# Nanobody mutations against a DUF732 domain-containing protein from Williamsia herbipolensis

Target sequence: MTGVAAALVVSVAACGSTAAPSATGSSSSSVSPPSSASRTPSPAEQSAAAELEKAIGATRDQAFLGILQISSLQYGDLKFADDATLVATAQKTCTDLASGAPRQSVVTEVAQNYGGDTRRADFFVTQATSTFCP

Starting nanobody (both chains numbered sequentially): QVQLQESGGGLVQPGGSLRLSCTASESISSIFLMGWYRQISGKERELVARILPNGDFTDYSDSVKGRFTITRDNTKNTVYLQMNSLKRGDTAVYYCNAYRIKDDEVEEIWGQGTQVTVSS

Co-folded model of the target and the binder:
Amino acid sequence: MTGVAAALVVSVAACGSTAAPSATGSSSSSVSPPSSASRTPSPAEQSAAAELEKAIGATRDQAFLGILQISSLQYGDLKFADDATLVATAQKTCTDLASGAPRQSVVTEVAQNYGGDTRRADFFVTQATSTFCP
Amino acid sequence: QVQLQESGGGLVQPGGSLRLSCTASESISSIFLMGWYRQISGKERELVARILPNGDFTDYSDSVKGRFTITRDNTKNTVYLQMNSLKRGDTAVYYCNAYRIKDDEVEEIWGQGTQVTVSS
Repeated sequence: MTGVAAALVVSVAACGSTAAPSATGSSSSSVSPPSSASRTPSPAEQSAAAELEKAIGATRDQAFLGILQISSLQYGDLKFADDATLVATAQKTCTDLASGAPRQSVVTEVAQNYGGDTRRADFFVTQATSTFCP
Repeated sequence: QVQLQESGGGLVQPGGSLRLSCTASESISSIFLMGWYRQISGKERELVARILPNGDFTDYSDSVKGRFTITRDNTKNTVYLQMNSLKRGDTAVYYCNAYRIKDDEVEEIWGQGTQVTVSS
């Protein structure tokens, strides 16, 4: 994950605010020591912060998978399959919506992966839309 | 390019309350994670709270649980940090932060910070 957030910088080198230490991007053009966990925090604090940074990653796929991972704490297990299948399902969700499929139909289809649980499916479709649909 | 604008900082007595706001310059529908970090003078920046703008997930550091609440208003592209029962140890520069997808990559965005001072 270390260089993974920095991979964003590679994608938008000119936008990365790296050459301009002005207030535009904020003083955090180098950002962030989101390693605010560099102190010895409590086990729970250390675990949550470290898992979130690891889970998000530098790519769309990693960010989506990371969101499912951390949200499972509140929704119950959101990862119904391996990572490749989860990503493929998210891509299909976006393709189906773009082709005019009603959102409720897409949620119902995804819910089959959750034993019919539309609450987890709705969350999945929402996050897939946020990360995979332009 | 998305920019984050913080507001709401200031001086407050111990036990008091402040509400910080962070407004994104574009729709936050593409922002999948937002939050607040703080930098106490002489220390490294640390997590305070974060939220999924498009879901029911919040995460708080132990030092603020029960006193701070992070919320969102997607119609205003804004995330809020309600800070209650403030202590002198909460004095810091508070930074808003966001992550979004751009060109299939994660982009990390920071605000310029707002000062919160808890002093009698």

All structures and binding outcomes here were predicted from modeled complexes, not measured.

## N54A/I101T

N54A/I101T was predicted to bind more weakly than the starting design. The binder's Asn54 (CDR2) had hydrogen-bonded to target Ser130 and, through a backbone contact, Gln127, while Ile101 (CDR3) lay against target Arg60 and Thr131. The variant could not be placed reliably, but losing an amide and shrinking a hydrophobic side chain could both have contributed.

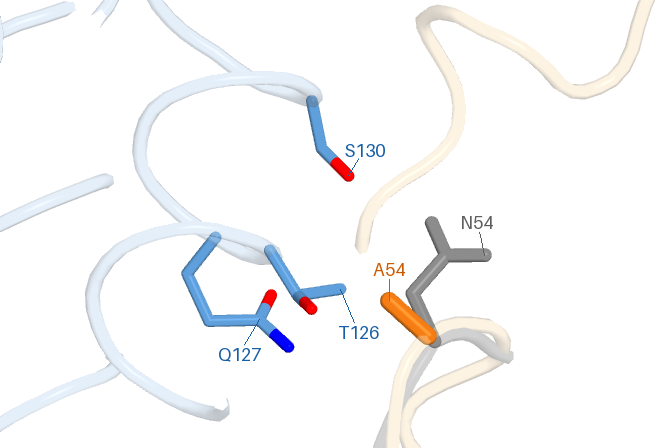
N54A beside target Thr126, Gln127 and Ser130, with the old side chain gray, the new one orange and target residues blue. Only one of the repeated predictions is pictured each time, with dashes for its possible hydrogen bonds; only those that persist from model to model count as bonds in the text.

## L33V/N54R/D56R

Predicted binding was much weaker for L33V/N54R/D56R. The binder's Leu33 (CDR1) had rested on target Leu52, and its Asp56 (CDR2) on target Tyr75. No dependable pose emerged. Valine has less reach, and two long, positive arginines may have fitted poorly where short polar residues had sat.

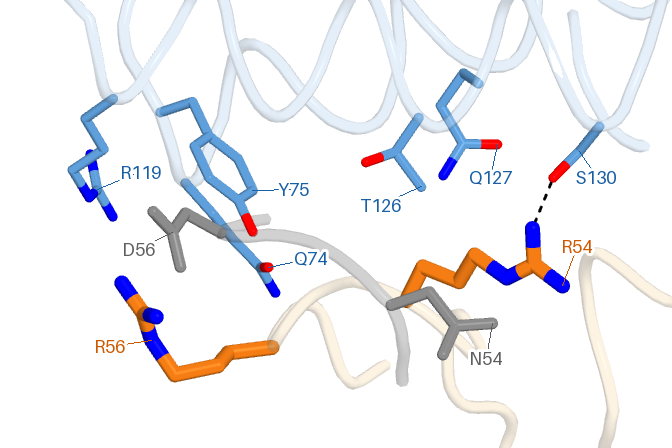
N54R/D56R with target Gln74, Tyr75, Gln127 and Ser130.

## S30F/D59F

S30F/D59F came out far behind in the prediction. The binder's Ser30 (CDR1) and Asp59 (CDR2) had only grazed target Ser130 and Leu52, respectively. Such slight contacts do not explain the result, although the uncertain pose left open whether two aromatic rings had room.

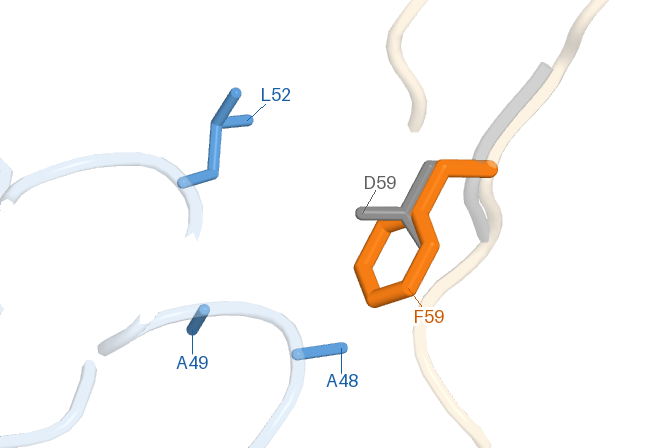
D59F near target Ala48, Ala49 and Leu52.

## R50Q/D104T

R50Q/D104T was predicted to bind far more weakly. The binder's Arg50 (CDR2) had leaned on target Leu52, and Asp104 (CDR3) had held target Arg60 through packing, a salt bridge and a backbone-to-backbone hydrogen bond. Threonine cannot form that salt bridge, but without a trustworthy pose neither mutation could be singled out.

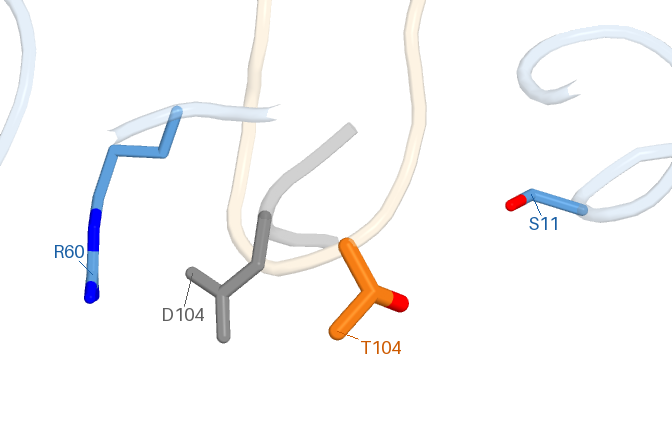
D104T near target Ser11 and Arg60.

## F57W/D59M

F57W/D59M came out ahead in the prediction and became the parent sequence. The binder's Phe57 (CDR2) had contacted target Ile70 and Gln74. In a shifted pose, Trp57 bridged target Leu52 and Ile70, plausibly covering more hydrophobic surface. Met59 made no lasting contact.

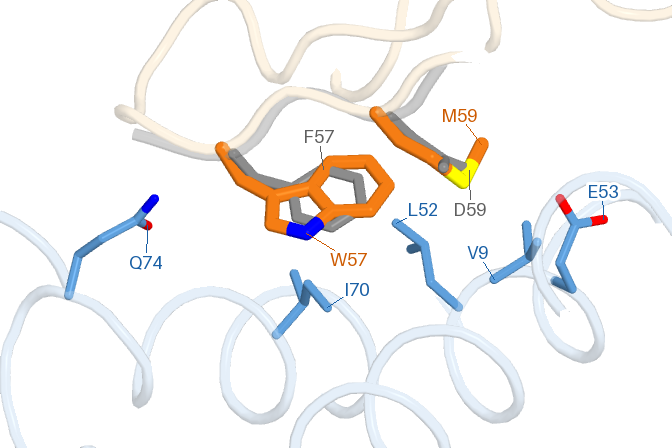
F57W/D59M with target Leu52, Glu53, Ile70 and Gln74.

## M59D/I101F

For M59D/I101F, predicted binding was weaker than for the new parent sequence. The binder's Asp59 brushed target Ala49, and Phe101 added target Ala63 to the Arg60 and Thr131 contacts. The pose moved, giving binder Asp103 a backbone hydrogen bond to target Arg60. However, binder Phe32 left target Ala63, and backbone hydrogen bonds from binder Asn54 to target Gln127 and binder Val106 to target Ala58 disappeared, perhaps outweighing the gains.

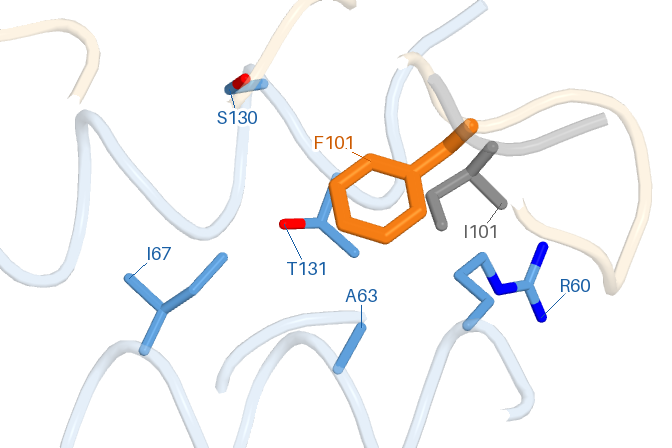
I101F among target Arg60, Ala63, Ile67 and Thr131.

## W57F/I101F

W57F/I101F also came out behind in the prediction. In an altered pose, the binder's Phe101 again reached target Ala63, and its Asp103 bonded to target Arg60. Binder Phe57 met target Ile70, Ser71 and Gln74 but missed target Leu52, a possibly costly exchange of hydrophobic for polar neighbors.

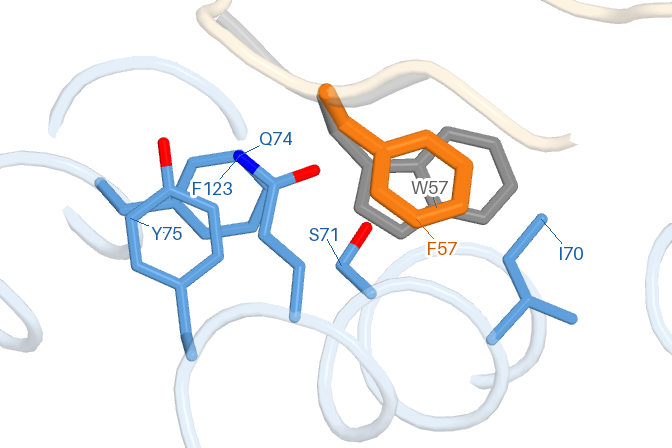
W57F beside target Ile70, Ser71 and Gln74.

## F32G/R50S/D104N

F32G/R50S/D104N was predicted to bind much more weakly. In the parent sequence, binder Phe32 (CDR1) covered target Ala63 and Ile67, while binder Arg50 and Asp104 formed salt bridges with target Glu53 and Arg60, respectively. Removing the ring and both charges together probably explains why no convincing complex emerged.

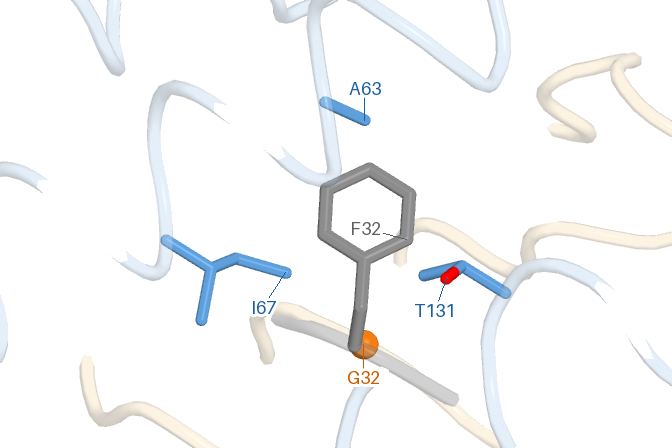
F32G near target Ala63, Ile67 and Thr131.

## F32D/W57F

Predicted binding was far weaker with F32D/W57F, and the pose was unresolved. The binder's Asp32 put a charge where a ring had covered target Ala63 and Ile67, a likely penalty on a nonpolar surface. Shrinking binder Trp57, which had spanned target Leu52 and Ile70, may have added to it.

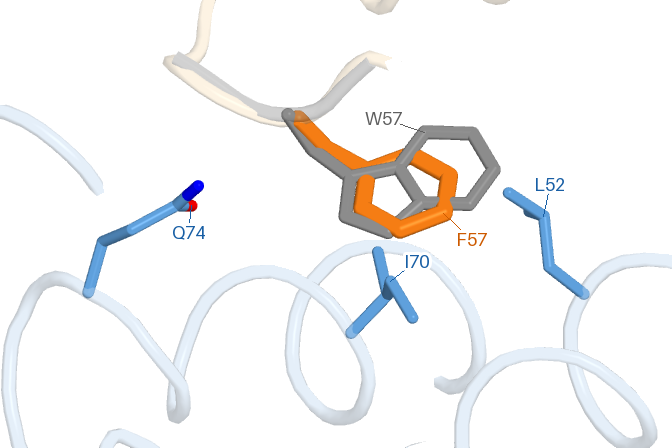
W57F near target Leu52, Ile70 and Gln74.

## L52Y/Y99N

L52Y/Y99N fell far behind in the prediction. The binder's Leu52 (CDR2) had sat against target Ile67, and its Tyr99 (CDR3) against target Ile56. No reliable placement was found. Tyrosine may have been too bulky for the first site, and asparagine too small and polar for the second.

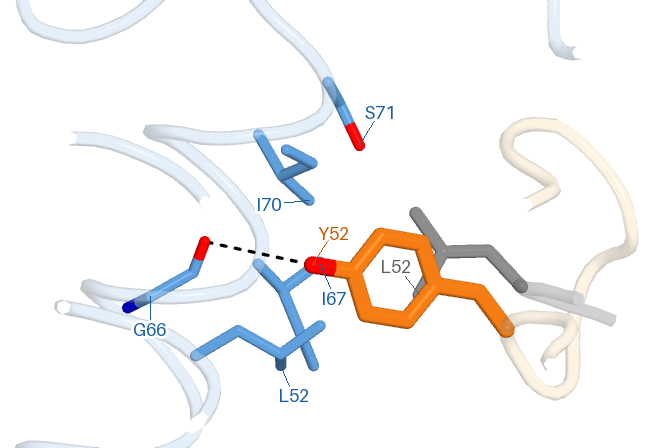
L52Y beside target Gly66, Ile67 and Ile70.

## L33H/N54S

L33H/N54S was predicted to bind far more weakly. The binder's Leu33 had nestled against target Leu52 and Ile56, surroundings that should suit polar histidine less well. Binder Asn54 had touched target Thr126 and made a backbone hydrogen bond to Gln127. The pose was too uncertain to show what the shorter serine retained.

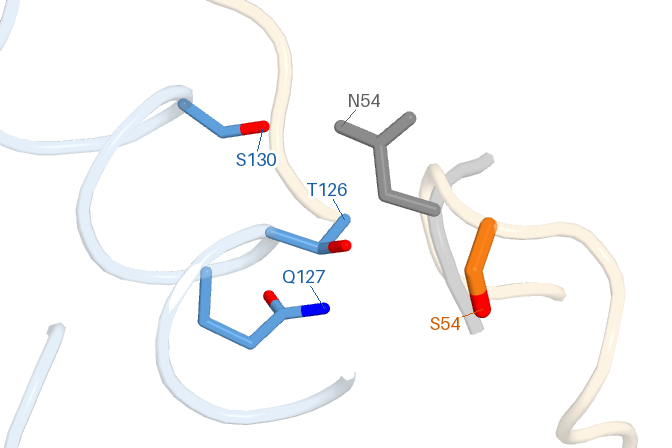
N54S with target Thr126, Gln127 and Ser130.

## D56N/Y99T

With D56N/Y99T, predicted binding was much weaker, and no credible pose formed. The binder's Asp56 had made a backbone hydrogen bond to target Gln74, which asparagine could in principle keep. Losing binder Tyr99's ring against target Ile56 was therefore a plausible cause, though the lost charge could also have mattered.

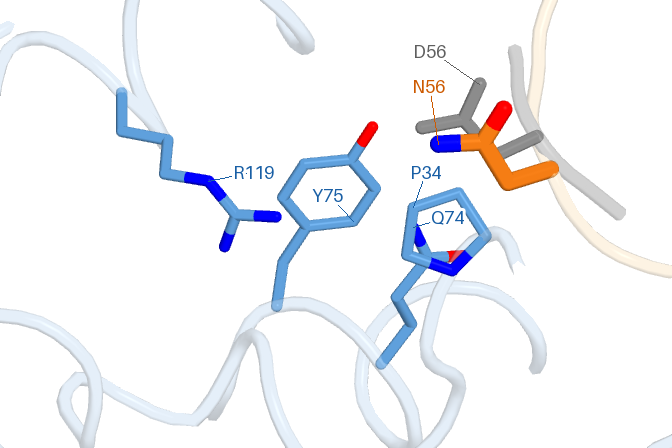
D56N near target Gln74, Tyr75 and Arg119.

## P53I/M59D/I101F

P53I/M59D/I101F was predicted to bind more tightly and became the parent sequence. As the pose shifted, the binder's Phe101 reached beyond target Arg60 and Thr131 to Ala63, Ile67 and Ser130. Binder Ser29 gained a backbone hydrogen bond to target Ser130, and binder Asn54 exchanged its backbone bond to target Gln127 for a side-chain one. The binder's Phe32 lost target Ala63, and its Val106 lost the backbone bond to target Ala58.

Only P53I separated this variant from M59D/I101F, so it made the difference in this background. Binder positions 53 and 59 had no persistent target contact before or after, suggesting that replacing proline acted indirectly, perhaps by reshaping CDR2.

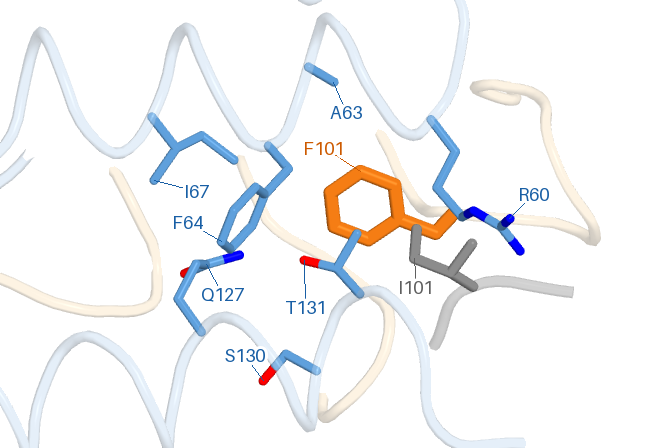
I101F among target Arg60, Ala63, Ile67, Ser130 and Thr131.

## W57F/E105I

W57F/E105I came out ahead in the prediction and was carried forward as the parent sequence. After another change of pose, the binder's Phe57 kept target Leu52 and Ile70 and added Ala48 and Leu73. Unlike in W57F/I101F, the smaller ring had wholly nonpolar partners, which may have helped. Binder Ile105 (CDR3) only skimmed target Arg60, as glutamate had, so its share was unclear.

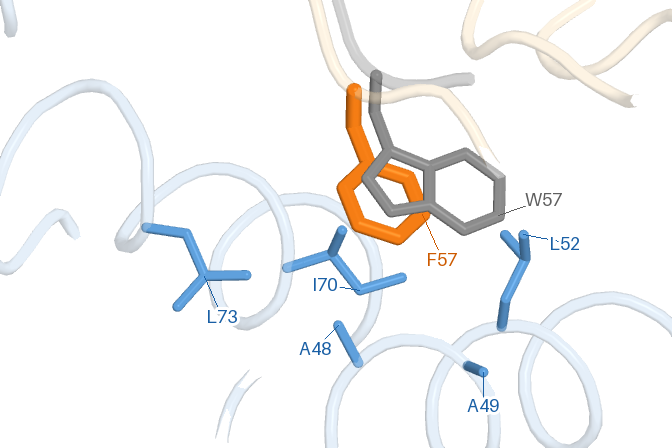
W57F among target Ala48, Leu52, Ile70 and Leu73.

## S29D/D56S/V106L

Predicted binding was far weaker for S29D/D56S/V106L. The binder's Asp29 (CDR1) lost the backbone hydrogen bond to target Ser130. Binder Ser56 still touched target Gln74 but traded Asp56's hydrogen bonding there for a bond to target Ser71, and binder Leu106 (CDR3) largely withdrew from target Ile56.

Although binder Leu33 picked up target Ile56, the binder's Asn54, Phe101 and Asp104 lost links to target Ser130, Ile67 and the Arg60 backbone, respectively. The cost appeared to be spread across the interface.

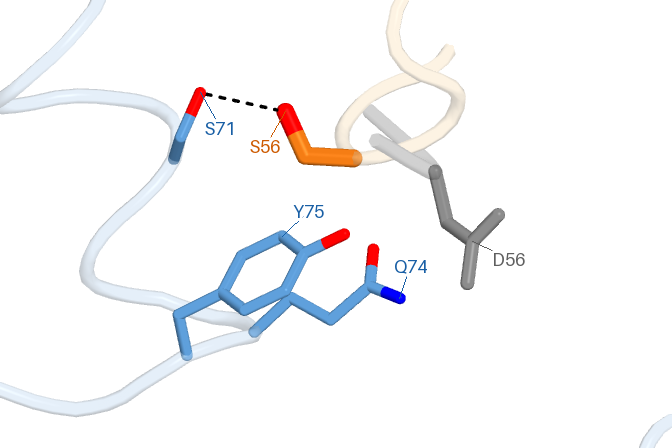
D56S beside target Ser71, Gln74 and Tyr75.

## F57T/D59M

F57T/D59M came out far behind in the prediction. The binder's Thr57 hydrogen-bonded to target Ser71 but gave up the Ala48, Leu52, Ile70 and Leu73 patch, probably the main loss. Met59 lacked even Asp59's faint contacts. In the displaced pose, binder Leu33 and Arg50 left target Leu52, and binder Ser29 lost its bond to target Ser130. New packing of binder Phe32, Leu33 and Leu52 against target Ala63, Ile56 and Phe123, respectively, evidently did not compensate.

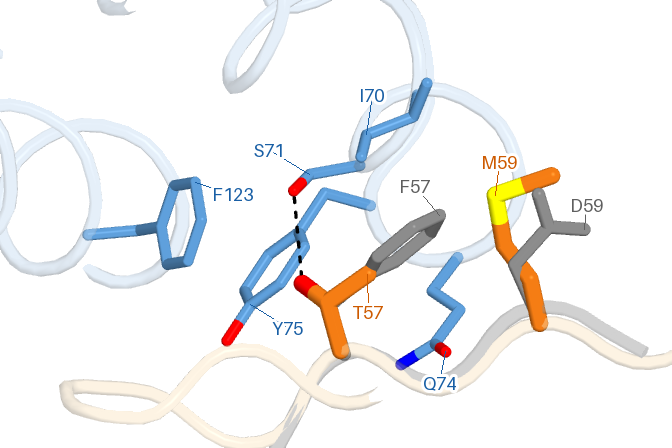
F57T/D59M with target Ile70, Ser71, Gln74 and Phe123.

## L52F/F101W/D104E

L52F/F101W/D104E was predicted to bind much more weakly. The binder's Leu52 had fitted against target Ile67 and Ile70, Phe101 against target Arg60, Ala63, Ile67 and Thr131, and Asp104 had bonded to target Arg60 backbone to backbone. Enlarging all three may have crowded the interface, though no pose was firm enough to check.

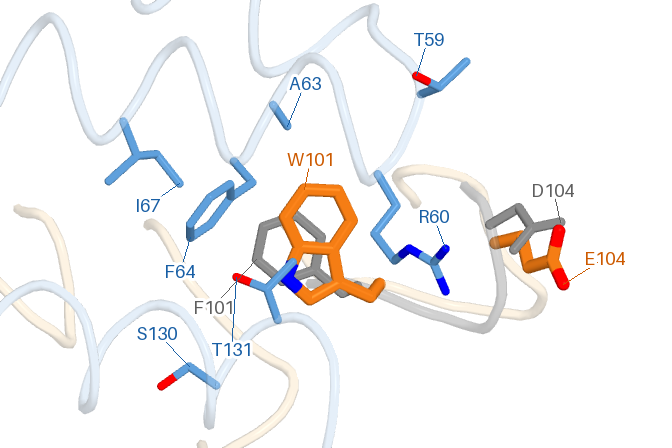
F101W/D104E near target Arg60, Ala63, Ile67 and Thr131.

## The resulting design and the target's preferences

The best design came from the W57F/E105I step and differed from the start by P53I/I101F/E105I, positions 57 and 59 having reverted. It was predicted to bind much more tightly than the start, with a confidently modeled interface.

Final sequence: QVQLQESGGGLVQPGGSLRLSCTASESISSIFLMGWYRQISGKERELVARILINGDFTDYSDSVKGRFTITRDNTKNTVYLQMNSLKRGDTAVYYCNAYRFKDDIVEEIWGQGTQVTVSS

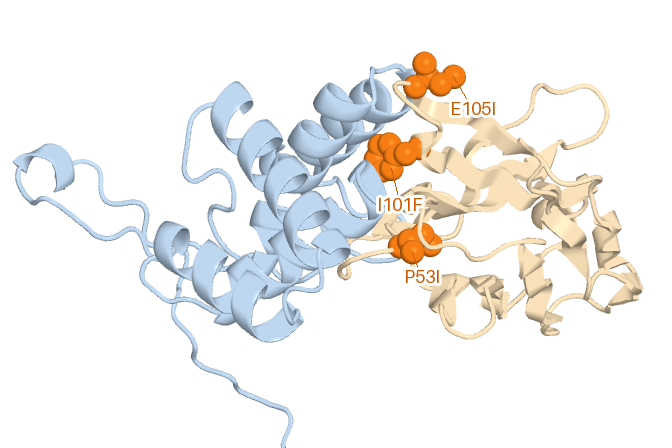
The final complex, with the target pale blue, the binder pale orange and side chains differing from the start as orange spheres.

The predictions favored hydrophobic coverage of the target's helices. An aromatic residue at binder position 57 did best when it reached target Leu52 and Ile70 together. Binder Phe101 covered target Arg60, Ala63, Ile67 and Thr131, but came out ahead only alongside Ile53. The binder's Phe32, Leu33, Leu52, Tyr99 and Val106 completed the packing over target Leu52, Ile56, Ile67 and Ile70.

Around that core, the predictions favored keeping the polar partners: binder Ser29 with target Ser130, Asn54 with target Gln127 and Ser130, Asp56 with target Gln74, Arg50 with target Glu53, and Asp104 with the target's Arg60 backbone.

They argued against small or polar replacements at binder positions 32, 33, 57 and 99, aromatics at 52, and tryptophan at 101. Because these mutations were all tested in combinations, each warning is an inference.